# Minibinder edits against YceD

The target was the large ribosomal RNA subunit accumulation protein YceD from a Bacteroidales bacterium.

Target sequence: MSTMIIPVKNTVKGSQSFDFKVDKGFLEEFGNDFVLDVDCDVHVDEEKKGSWIEVLCKIKGTVVVECDRCLDPLPIEVDQEQLLVVRFDSDPETVEEEDDNVLILPEDQTELDLGQTVYDFICLSIPIVKVHPEGQCNPEMMARLKELEPEETPERNVPFSGLKDLLNKTNKKH

Starting binder: QPFSFARRLREMAQKIIRDAIALSKKKPTKETKKQMRQLMQRLKLIRHYIKQNFPELPDLAEDFKDALKIIREAFKAQ

All structures and binding effects described here were predicted by computation, not measured.

## R42Q and R47Y

With R42Q and R47Y in helix 2, computed binding went down sharply from the starting design, the first reference. R42 had formed a salt bridge with target D120, and R47 with target D100. Losing both positive charges beside these acids plausibly hurt, but the variant could not be placed reliably on the target, so its contacts were unknown.

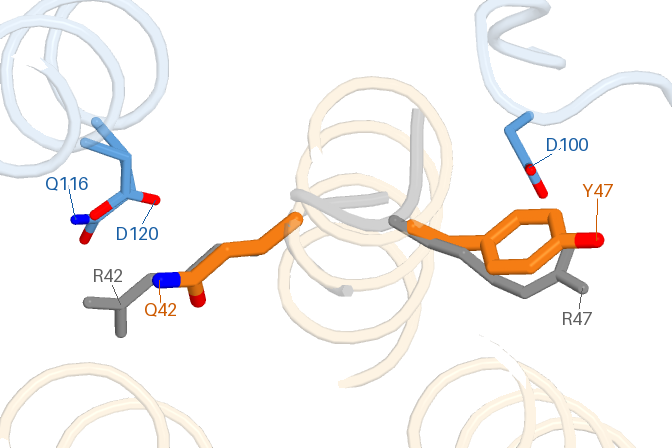
R42Q and R47Y laid onto the earlier pose near target D100, Q116 and D120, with old side chains gray, new ones orange and target residues blue. Dashes in these pictures mark polar contacts in a single prediction; a bond that most other predictions lack is treated as absent in the text.

## R8A and K33R

R8A with K33R was predicted to diminish binding. In helix 1, R8 had hydrogen-bonded to the backbone of target I126, whereas alanine made no lasting contact. R33 in helix 2 gained a salt bridge with target E93, which apparently did not compensate.

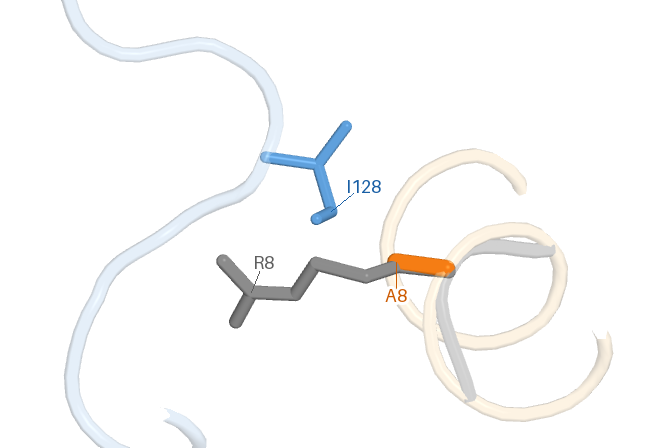
R8A beside target I128.

## K30Q and R37M

The variant carrying K30Q and R37M in helix 2 was inferior by the score. Q30 lost the lysine's salt bridge with target D108. M37 still lay against target P92 and E93 but could not pair with the glutamate's charge. These acids seemed to favor positive partners.

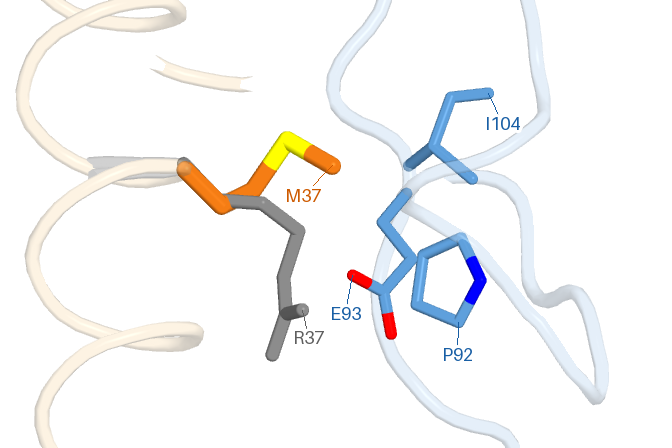
R37M with target P92, E93 and I104.

## R8L and K76G

R8L with K76G was predicted to boost binding, and this variant became the reference. Leucine traded the arginine's backbone hydrogen bond for packing against target F34 and C123, while G76 in helix 3 gave up a salt bridge with target E96. The binder shifted, bringing its F3 onto target F34 and its M12 onto target D120 and L124. Better hydrophobic packing was a likely cause, though neither edit was tested alone.

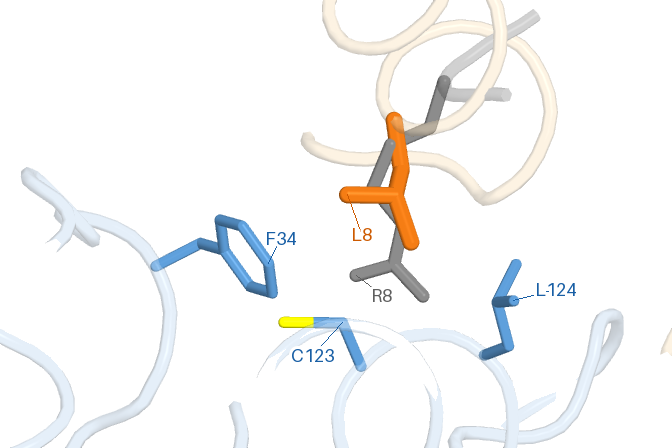
R8L with target F34, C123 and L124.

## F3Y and F75I

Computed binding went down with F3Y and F75I. Position 3, in the N-terminal loop, packed against target F34 as either aromatic, and position 75 in helix 3 had no stable contact before or after. The binder moved, but the edited residues' contacts did not explain the loss.

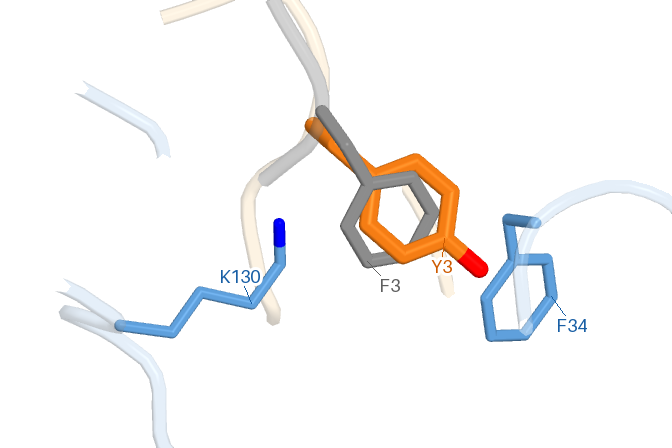
F3Y with target F34 and K130.

## L9Y and R47Q

L9Y with R47Q was expected to give a much weaker binder. In helix 1, L9 had rested on target F160, whereas the larger tyrosine only grazed target L124. Q47 kept a hydrogen bond to target D100 but lost the salt bridge. The binder shifted, losing hydrophobic contacts from its F3, F5 and L8, which may have added to the cost.

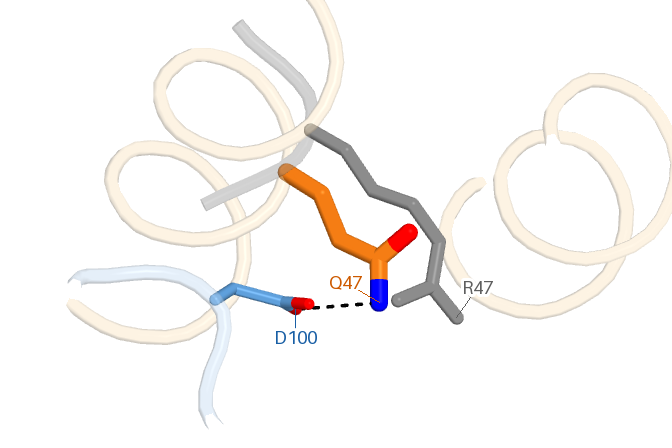
R47Q beside target D100.

## F54A and I70V

Together, F54A and I70V were predicted to be highly damaging. F54, in the loop after helix 2, had covered target I128, which alanine no longer reached. In helix 3, V70 kept the isoleucine's contact with target L167 but lost target N171. Both edits removed nonpolar bulk, probably loosening the fit.

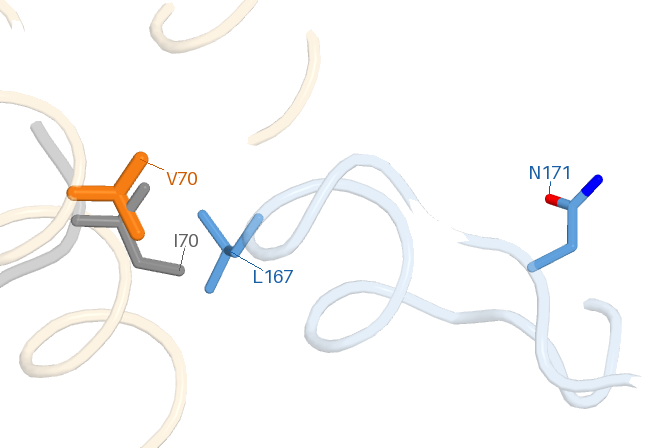
I70V with target L167 and N171.

## I21L and L45M

I21L with L45M proved far inferior by the score. In helix 1, position 21 largely withdrew from target T170. In helix 2, L45 had nestled among target L84, L103, T117 and F121, and methionine exchanged the T117 contact for target N101. Both edits preserved hydrophobicity, so side-chain shape may have mattered, although these small contact changes hardly explained so large a drop.

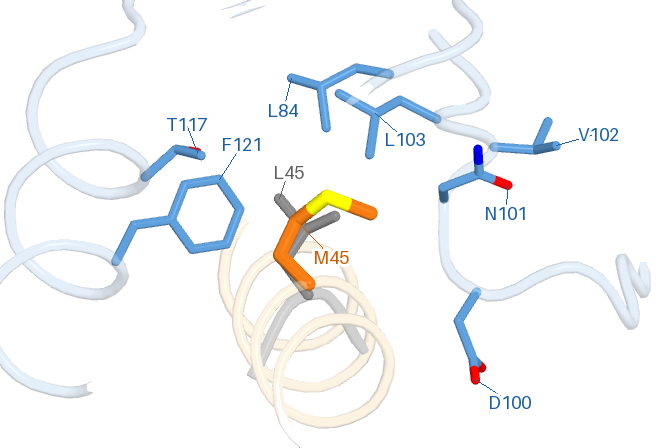
L45M among target L84, D100, N101, V102, L103, T117 and F121.

## A6L and K33F

A6L and K33F together were predicted to diminish binding. L6 in helix 1 packed against target N157 and F160, and F33 against target E93, where the old side chains had only brushed the target. Added contact did not account for the decline, but replacing a positive charge with a nonpolar ring beside a glutamate may have been unfavorable.

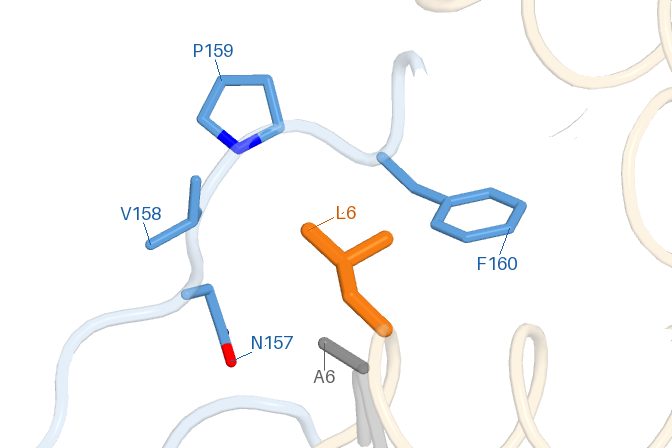
A6L with target N157, V158, P159 and F160.

## F5Y and Q41N

Computed binding went up with F5Y and Q41N, and both were carried into the new reference. In helix 1, Y5 kept the phenylalanine's packing on target L124 and I128 and added a hydrogen bond to the L124 backbone. In helix 2, the shorter N41 stayed against target L103 but lost a hydrogen bond to the backbone of target I104. The tyrosine hydroxyl was the more apparent source of the gain, though it was not isolated.

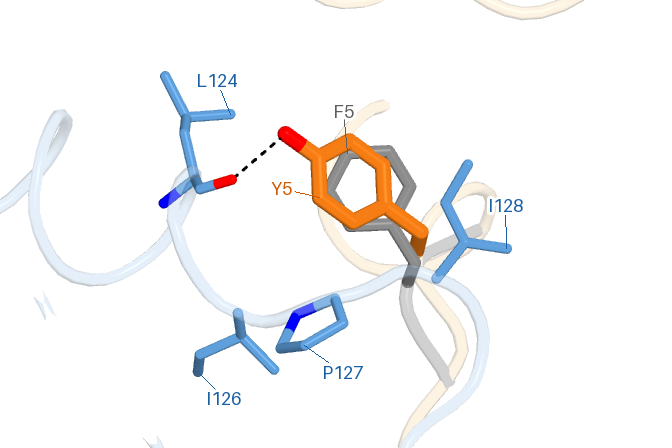
F5Y with target L124, I126, P127 and I128.

## Q1S and F75K

Q1S with F75K was superior by the score and became the reference. Neither residue at the N-terminus held a contact with the target. Position 75 lay against target E93 both before and after. Lysine may have suited that acidic neighbor better, but no salt bridge appeared, and the contacts left the gain unexplained.

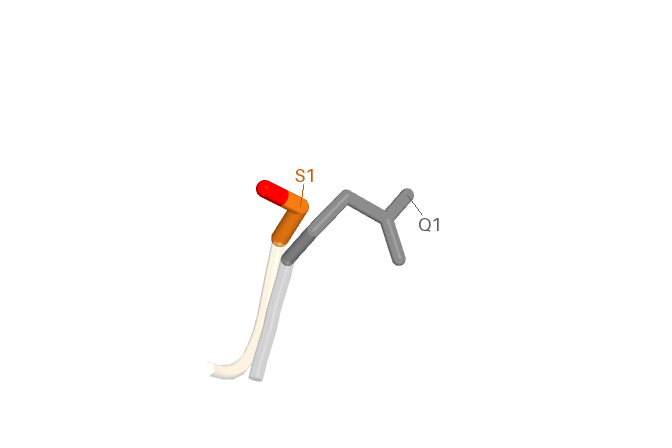
Q1S, with no target residue close enough to be drawn.

## Y5N and L57W

The Y5N and L57W variant was expected to be a far weaker binder. Asparagine lost the tyrosine's hydrogen bond and packing at target L124 and only skimmed target I128. W57, in the loop before helix 3, lost the leucine's faint contact with I128. As the binder shifted, its L8 left target L124 and its F54 left target I128, suggesting that the ring at position 5 had helped anchor this region.

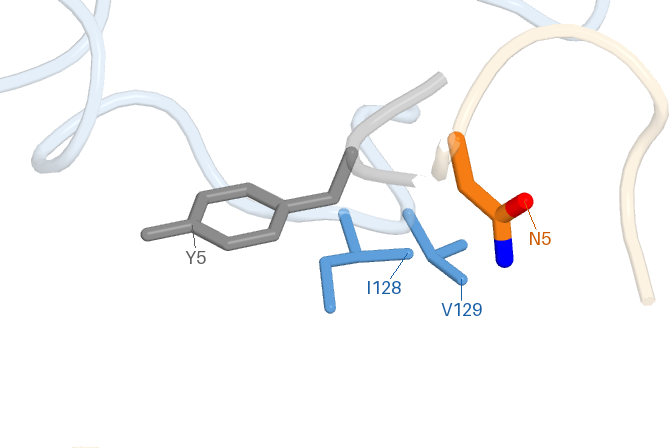
Y5N with target I128 and V129.

## A6L and D63K

A6L with D63K was predicted to be tolerated, scoring about level with the reference, and was not kept. Neither position 6 nor position 63 in helix 3 engaged the target consistently, before or after. This hinted that K33F had driven the earlier loss alongside A6L, although the reference had since changed.

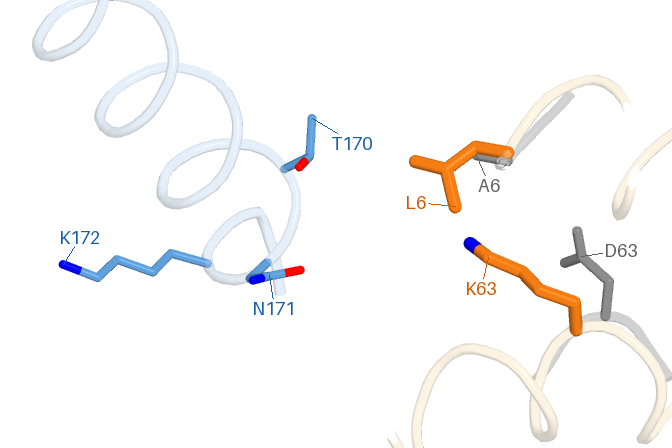
A6L and D63K with target T170, N171 and K172.

## R47Q and L60A

R47Q with L60A was predicted to be damaging. Q47 lost the salt bridge and nearly all contact with target D100, while A60 in helix 3 lost a marginal contact with target I128, and the binder shifted. Every variant replacing R47 had scored lower, pointing to a role for its charge, though each carried a second edit.

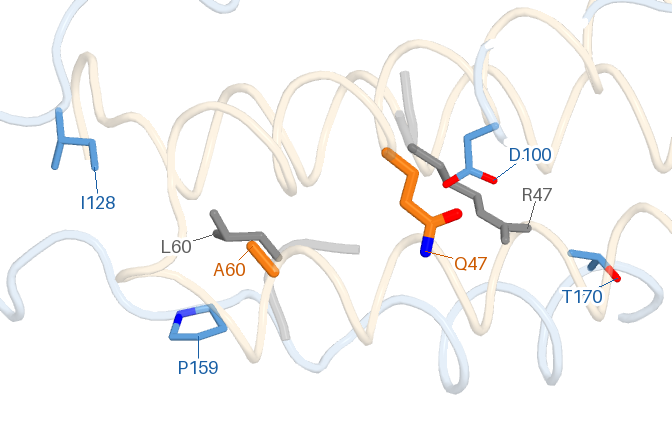
R47Q and L60A with target D100, I128, P159 and T170.

## A6G and K44Q

Computed binding stayed about the same with A6G and K44Q, so the reference stood. Position 6 remained without a firm contact. Q44 in helix 2 still lay against target D100 but lost the lysine's hydrogen bond to the backbone of target V102. The binder shifted and its R37 lost the salt bridge with target E93, while its N41 gained a hydrogen bond to the backbone of target I104, perhaps offsetting the losses.

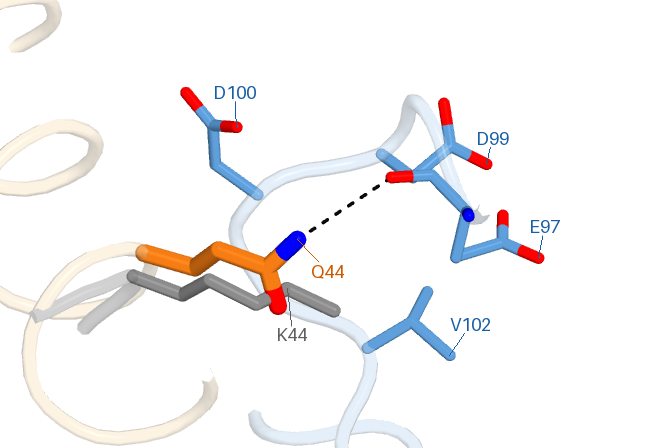
K44Q with target E97, D99, D100 and V102.

## Final design

The best design carried Q1S, F5Y, R8L, Q41N, F75K and K76G. It was expected to be a much stronger binder than the start, and its interface was modelled with confidence.

Final binder: SPFSYARLLREMAQKIIRDAIALSKKKPTKETKKQMRQLMNRLKLIRHYIKQNFPELPDLAEDFKDALKIIREAKGAQ

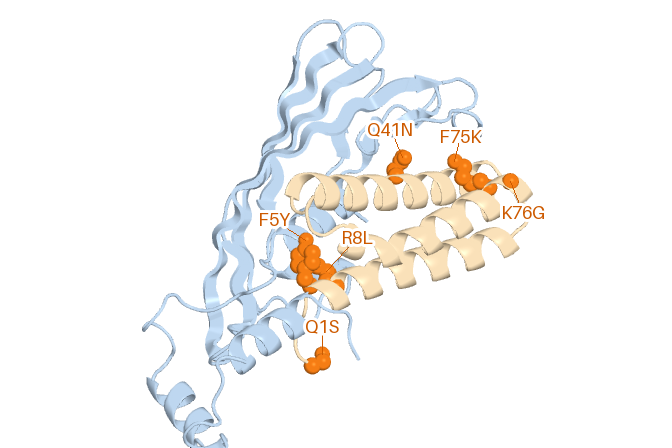
The final complex, with the target pale blue, the binder pale orange and side chains that differ from the start as orange spheres.

## What the target wants

The predictions favored nonpolar coverage of target F34, C123, L124 and I128, supplied by binder F3, Y5, L8, M12 and F54. Tyrosines at binder positions 5 and 49 both packed against target L124 and hydrogen-bonded to its backbone. Binder L45 occupied the patch formed by target L84, L103, T117 and F121.

They also favored positive side chains facing the target's acids: binder K30 at D108, R37 at E93, R42 at D120, and R47 and K51 at D100. Binder positions 6, 44 and 63 appeared more forgiving.

Because edits came in pairs, individual preferences remained inferences. On that basis, the predictions argued against neutralizing binder positions 30, 37, 42 or 47, placing small side chains at 5, 8 or 54, or assuming that a conservative hydrophobic swap such as L45M would be harmless.